# Side-chain changes in a minibinder against a clostridial 2'-5' RNA ligase family protein

The target is a 2'-5' RNA ligase family protein from Clostridium sp.

Target sequence: MDKFLCVMAGFNDQTEKTLNILQDKLYSKGFVGNQTKDIPTHITIGTLACEKESELVDFLKEITLSTKPIEVEFHHIGIFWGGEVLFVAPDINGYMLELKELFGSSKGWTPHVTMLIDDTNTVLEAERILLSEFKEFIGEIDKIYLYEFFPPRYIGCYILK

Starting minibinder: MKVEILENTETEIKAKVRYGGRIIYVDIEKTEDGYRFDFDEAADDLNEDNLFAIMFSIYHKIQ

This is the structural model for those sequences.
């Protein structure tokens, strides 16, 4: 798997703070994990080949002129198959699906914000803590990040109007 | 997941990953500007989110 571009839905300051507080509670209990900590909390909405970078940058600049911020309700916690990725997740709505479809099919897409990547036993312990702290909240997607992996390289941030 | 780095040379990394009860061997080529991940057939049915979790965990281990 060669290097790739990653398109990431980002959140307004209040939503980001709420998500960071939840994740910091895991850190304070010793659940540090393997996830990259230099990347803002996000929902991945697409992956593309690196040769498309210039085209994608132009596209992202264009769509921010016509794409409004998206209200999202964070309603549940999940663990991916394998038992080693713990996340919080929004309810899917039509605006999220429209945004996702700009960067690839939404079929089989599980929108999520990664809280911890670790071994299964550690993730199960962390889940109990996250469940005790988590309350449903309304957030807002107001930006799109573009990164390249691996190593991670920040390319840009595109603010929704 | 449990990541074991088997080899780490100037040009490549070989990793053994225990993920979801399976063993996955990953060969990583160090290129001029990054890493190329080559998963063995034990990963053939994993979706993109699983593959990303493995790549992040290997990358974390080799920092």

All structures and binding effects described here are computational predictions, and none has been tested by experiment.

## R36->K

Binder R36, on the fourth strand, packs against target D2 and forms a salt bridge with it. R36->K is predicted to be neutral, so the starting design remains the incumbent, the best design so far. Lysine keeps both interactions, suggesting that either positive side chain suits this aspartate.

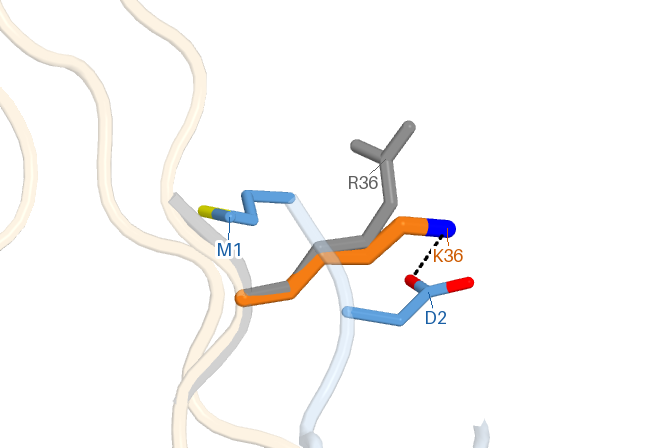
R36->K beside target M1 and D2, with the old side chain gray, the new one orange and target residues blue. These views use one predicted model apiece and draw its polar contacts as dashes; only those that persist from model to model count as bonds in the text.

## A53->R

In the binder's helix, A53 rests against target I117. The arginine candidate is predicted to be deleterious and is discarded. R53 hydrogen-bonds to the backbone of target G108, but the binder shifts and its N-terminus loses its bonds to target E84 and D118. A long, charged side chain probably cannot fit where alanine sits.

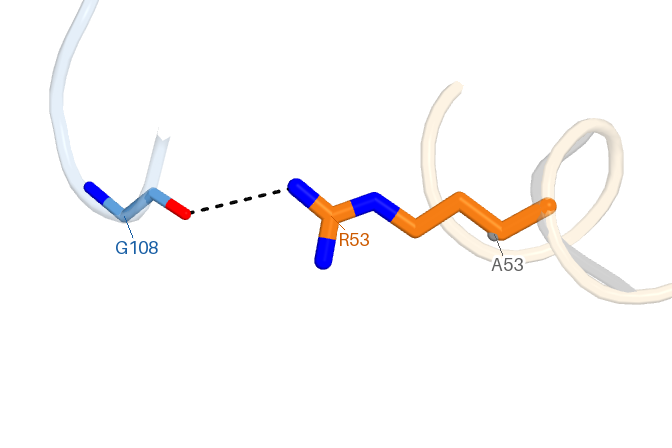
A53->R near target G108, with the old binder laid onto the new pose.

## D38->V

D38, on the binder's fourth strand, only grazes target M1. Valine is predicted to be neutral here and is not kept. Its contact is equally marginal, which likely explains why losing the charge matters little.

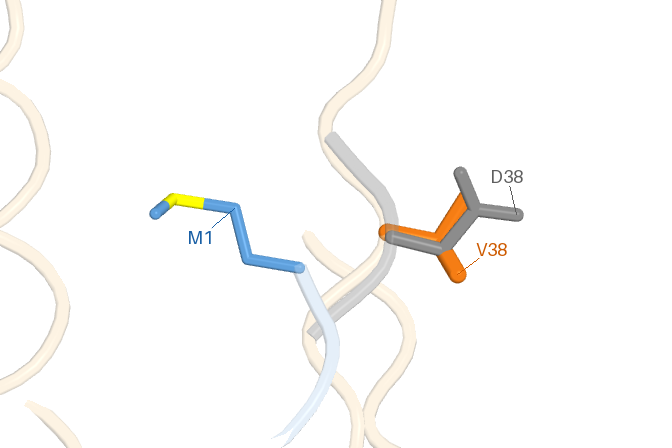
D38->V beside target M1.

## Y35->G

Binder Y35, on the same strand, forms a backbone hydrogen bond with target F150 and packs against F150 and P151. The predicted effect of Y35->G is deleterious, and the incumbent stands. Both the packing and the bond disappear. Glycine offers no ring, and its flexibility may also loosen the strand.

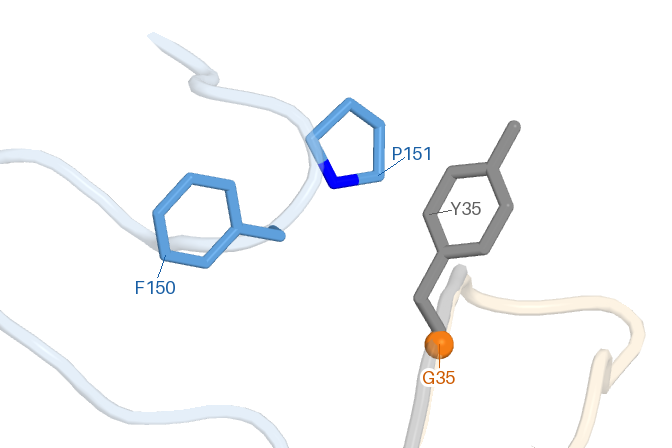
Y35->G with target F150 and P151.

## R22->I

R22, on the binder's third strand, lies against target W81. R22->I is predicted to be neutral and is set aside. Isoleucine hardly reaches the tryptophan, so the original contact seems to contribute little.

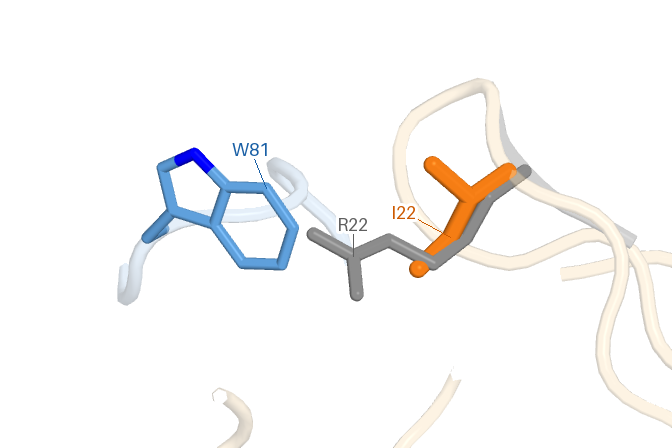
R22->I beside target W81.

## N50->Q and H60->K

In the binder's helix, N50 brushes target F80 and W81, while H60 packs against target N34. Together the changes are predicted to be beneficial, and this candidate becomes the incumbent.

Q50 hydrogen-bonds to the backbone of W81, and K60 to that of target G33 while still touching N34. Binder F52 trades target T47 for F149 and F150, and binder G20 gains a bond to target E84. Longer polar side chains plausibly reach the loop backbones better, though neither change can be credited alone.

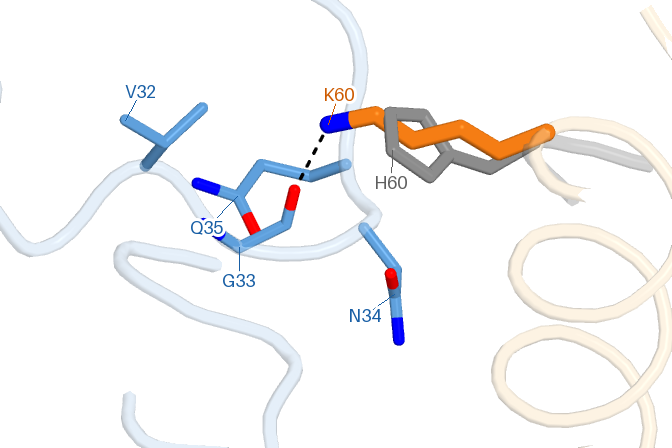
H60->K beside target V32, G33, N34 and Q35.

## R22->N and D33->N

Binder R22 touches target W81, and the backbone of binder loop residue D33 hydrogen-bonds to target K3. The pair is predicted to be neutral and is not adopted. N22 has no lasting contact, again suggesting a dispensable position. N33 preserves the bond, as is reasonable for one made by the main chain.

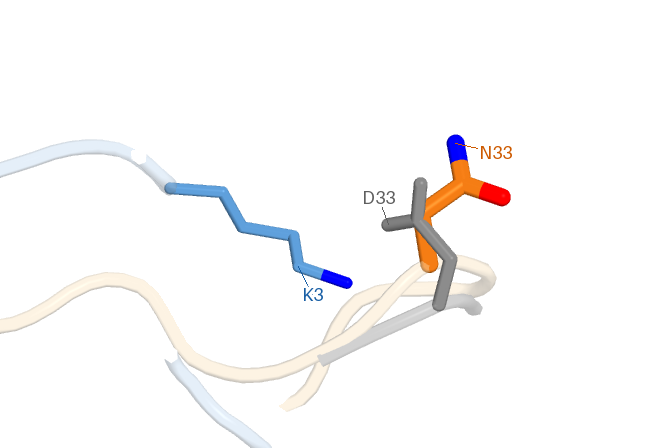
D33->N beside target K3.

## F52->L

The binder's helical F52 packs among target F4, F149 and F150. Leucine is predicted to be deleterious, leaving the incumbent in place. L52 retains only F4, probably because it is too small to span this aromatic cluster.

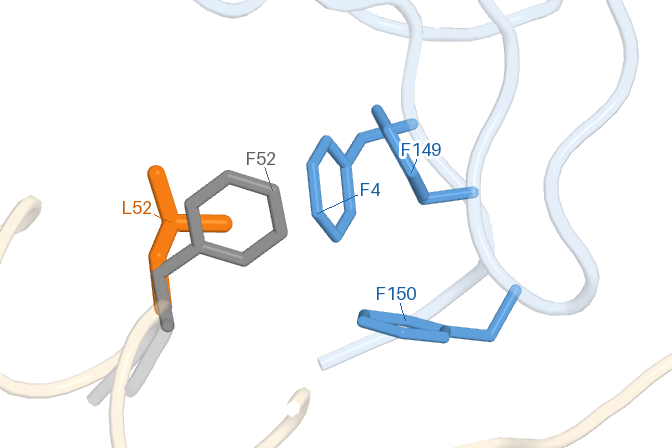
F52->L among target F4, F149 and F150.

## Y59->I

Near the end of the binder's helix, Y59 lies against target F150, P151 and P152. Y59->I is predicted to be deleterious and is dropped. Isoleucine holds no steady contact, and the binder moves, losing contacts with target E84 and D118. Flat aromatic rings stack well on prolines, which a branched aliphatic group apparently cannot reproduce.

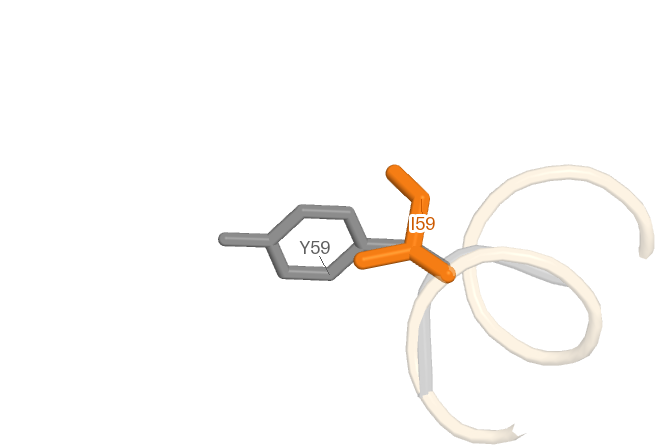
Y59->I, with the old binder laid onto the new pose.

## F56->Q

Binder F56, in the helix, packs against target T36, I39, F149 and F150. The change to glutamine is predicted to be beneficial, giving a new incumbent.

Q56 gives up I39 and F149 but keeps T36 and F150, adds target Q35 and hydrogen-bonds to the backbone of target N34. Binder F52 now reaches T36 as well. A slender amide may suit this boundary between a polar loop and an aromatic patch, while leaving room for the neighboring ring.

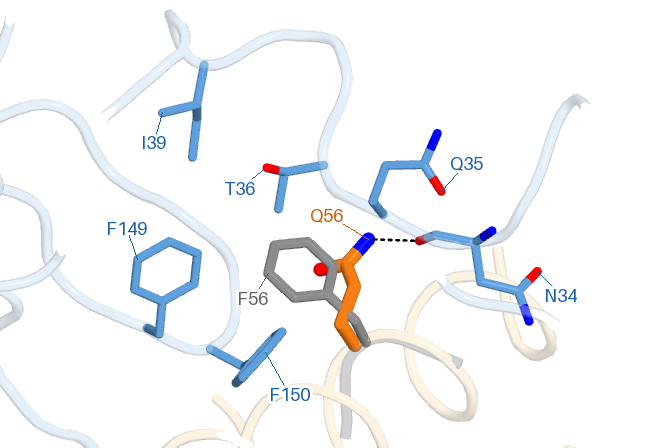
F56->Q with target N34, Q35, T36, I39, F149 and F150.

## R36->K

In the current incumbent, binder R36 still pairs with target D2. Lysine is again predicted to be neutral, and arginine stays. Packing and salt bridge both persist, consistent with the two cations being interchangeable.

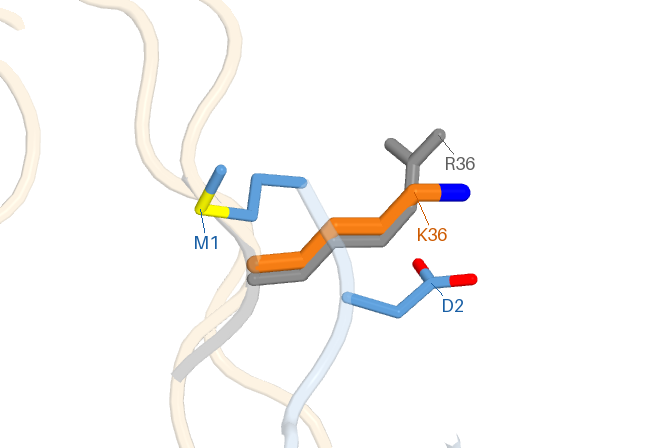
R36->K beside target M1 and D2.

## M55->W

M55 extends from the binder's helix to target M1, F4 and F150. Tryptophan is predicted to be strongly deleterious and is rejected. W55 finds no stable partner, and the displaced binder loses contacts with target E84 and D118. The rigid indole is probably too bulky for the space methionine fills.

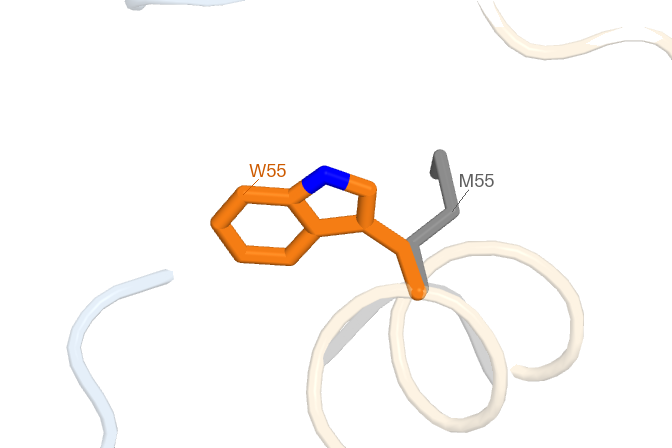
M55->W, with the old binder laid onto the new pose.

## D33->R and Y59->L

Binder D33 bonds through its backbone to target K3, while binder Y59 covers target F150, P151 and P152. The predicted outcome is strongly deleterious, and neither change is retained. Both positions lose contact as the binder shifts. Removing the tyrosine is a plausible cause, given the isoleucine result, but an arginine near K3 could also contribute.

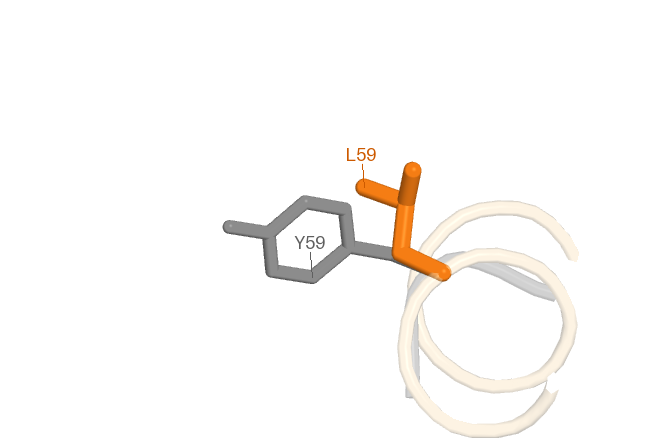
Y59->L, with the old binder laid onto the new pose.

## Y59->E

This candidate changes only binder Y59, the partner of target F150, P151 and P152. Glutamate is predicted to be strongly deleterious, so tyrosine remains. E59 makes no lasting contact, and the binder again moves. Like isoleucine and leucine it lacks a ring, and its charge is probably ill suited to this nonpolar surface.

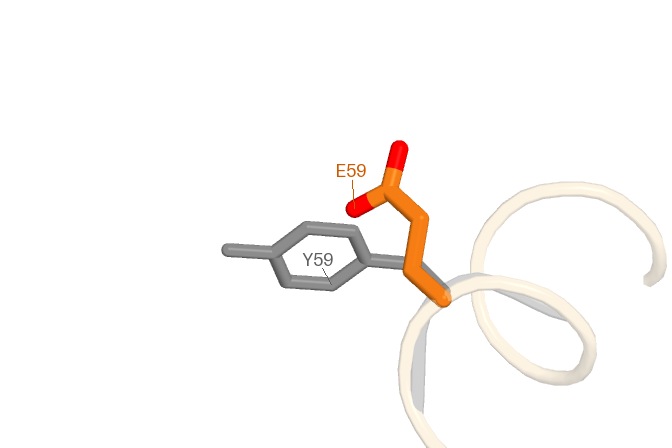
Y59->E, with the old binder laid onto the new pose.

## D49->A

Early in the binder's helix, D49 touches target F80 and H112. D49->A is predicted to be beneficial and is carried into the incumbent.

Alanine keeps only F80, which binder Q50 now also contacts, while binder Y35 loses target P151. The gain may come from no longer burying a carboxylate beside a phenyl ring, and from alanine's preference for helices.

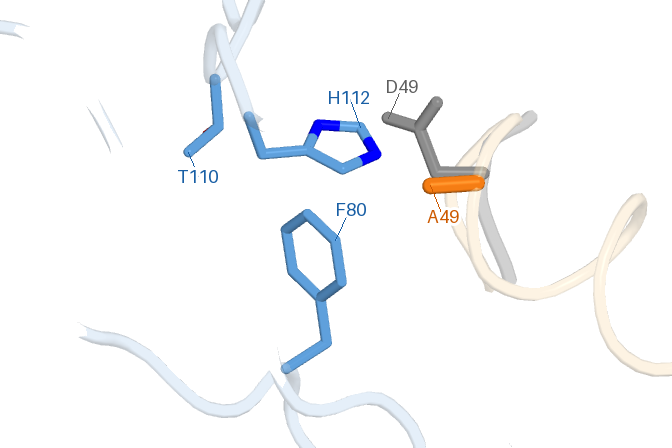
D49->A near target F80, T110 and H112.

## R18->K and Q56->K

R18, on the binder's second strand, skims target E84. Binder Q56 bonds to the backbone of target N34 and packs against Q35, T36 and F150. This combination is predicted to be deleterious and is not kept.

K18 stays peripheral, whereas K56 retains only F150 and binder F52 loses T36. The lost loop contacts make position 56 the likelier cause, although the changes are not tested separately.

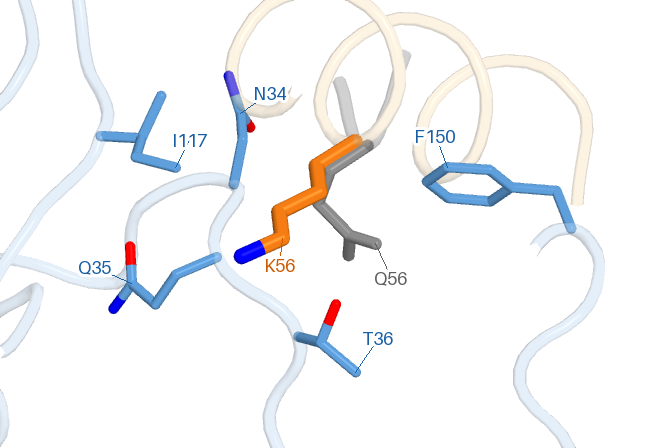
Q56->K with target N34, Q35, T36, I117 and F150.

## Q56->H

Here binder Q56, which bridges target N34, Q35, T36 and F150, changes alone. Histidine is predicted to be deleterious, and the incumbent holds.

H56 preserves all of these contacts and adds a hydrogen bond to T36, so its own interactions do not explain the result. One possible clue is that binder F52 loses T36, a contact also absent with phenylalanine or lysine at position 56.

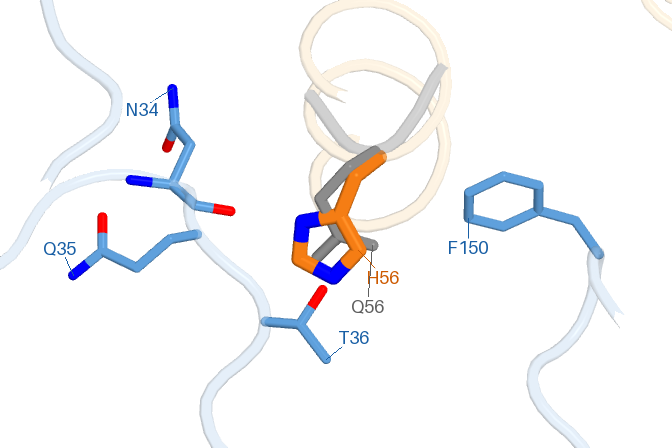
Q56->H with target N34, Q35, T36 and F150.

## M55->F

Binder M55 fills the space between target M1, F4 and F150. For phenylalanine the prediction is strongly deleterious, and methionine is retained.

F55 touches the same residues, but binder Y35 and F37 no longer pack against F150, and the binder's N-terminus loses its bond to target D118. As with tryptophan, a rigid ring seems to disturb the surrounding fit.

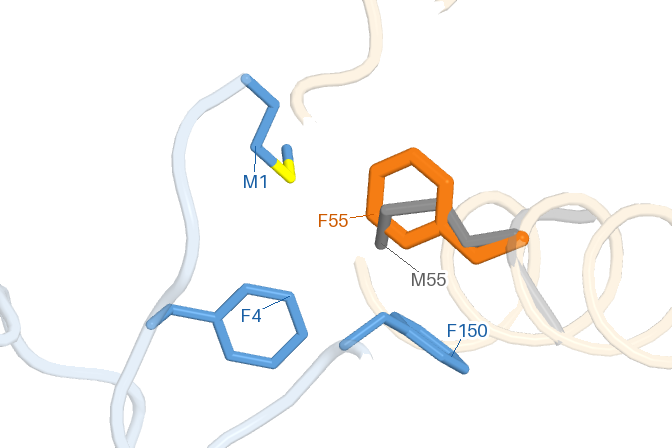
M55->F among target M1, F4 and F150.

## The resulting design

The best design carries D49->A, N50->Q, F56->Q and H60->K. It is predicted to bind far better than the starting design, with a confidently modeled interface.

Final sequence: MKVEILENTETEIKAKVRYGGRIIYVDIEKTEDGYRFDFDEAADDLNEAQLFAIMQSIYKKIQ

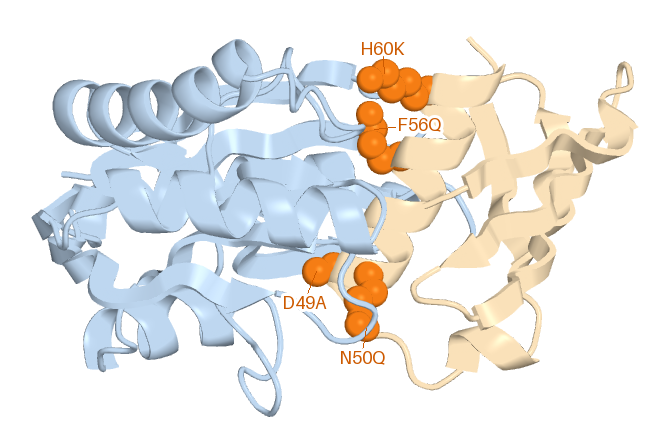
The final complex, with the target pale blue, the binder pale orange and side chains that differ from the start shown as orange spheres.

## What the target asks of a binder

The predictions favor close nonpolar packing around target F4 and F149 to P152. On the binder, this means aromatic rings at Y35, F52 and Y59, and a flexible methionine at 55. Small side chains are favored at binder positions 49 and 53, facing target F80 and I117.

Along the target's loops, the predictions favor polar side chains that reach the backbone. Binder Q56 does so at target N34, while Q50 and K60, supported only as a pair, reach target W81 and G33. Either arginine or lysine serves opposite target D2, and binder positions 22 and 38 tolerate the changes tried.

The models argue against removing the rings at binder positions 35, 52 and 59, adding a ring at 55, placing arginine at 53, or replacing Q56 with histidine or, less certainly, lysine.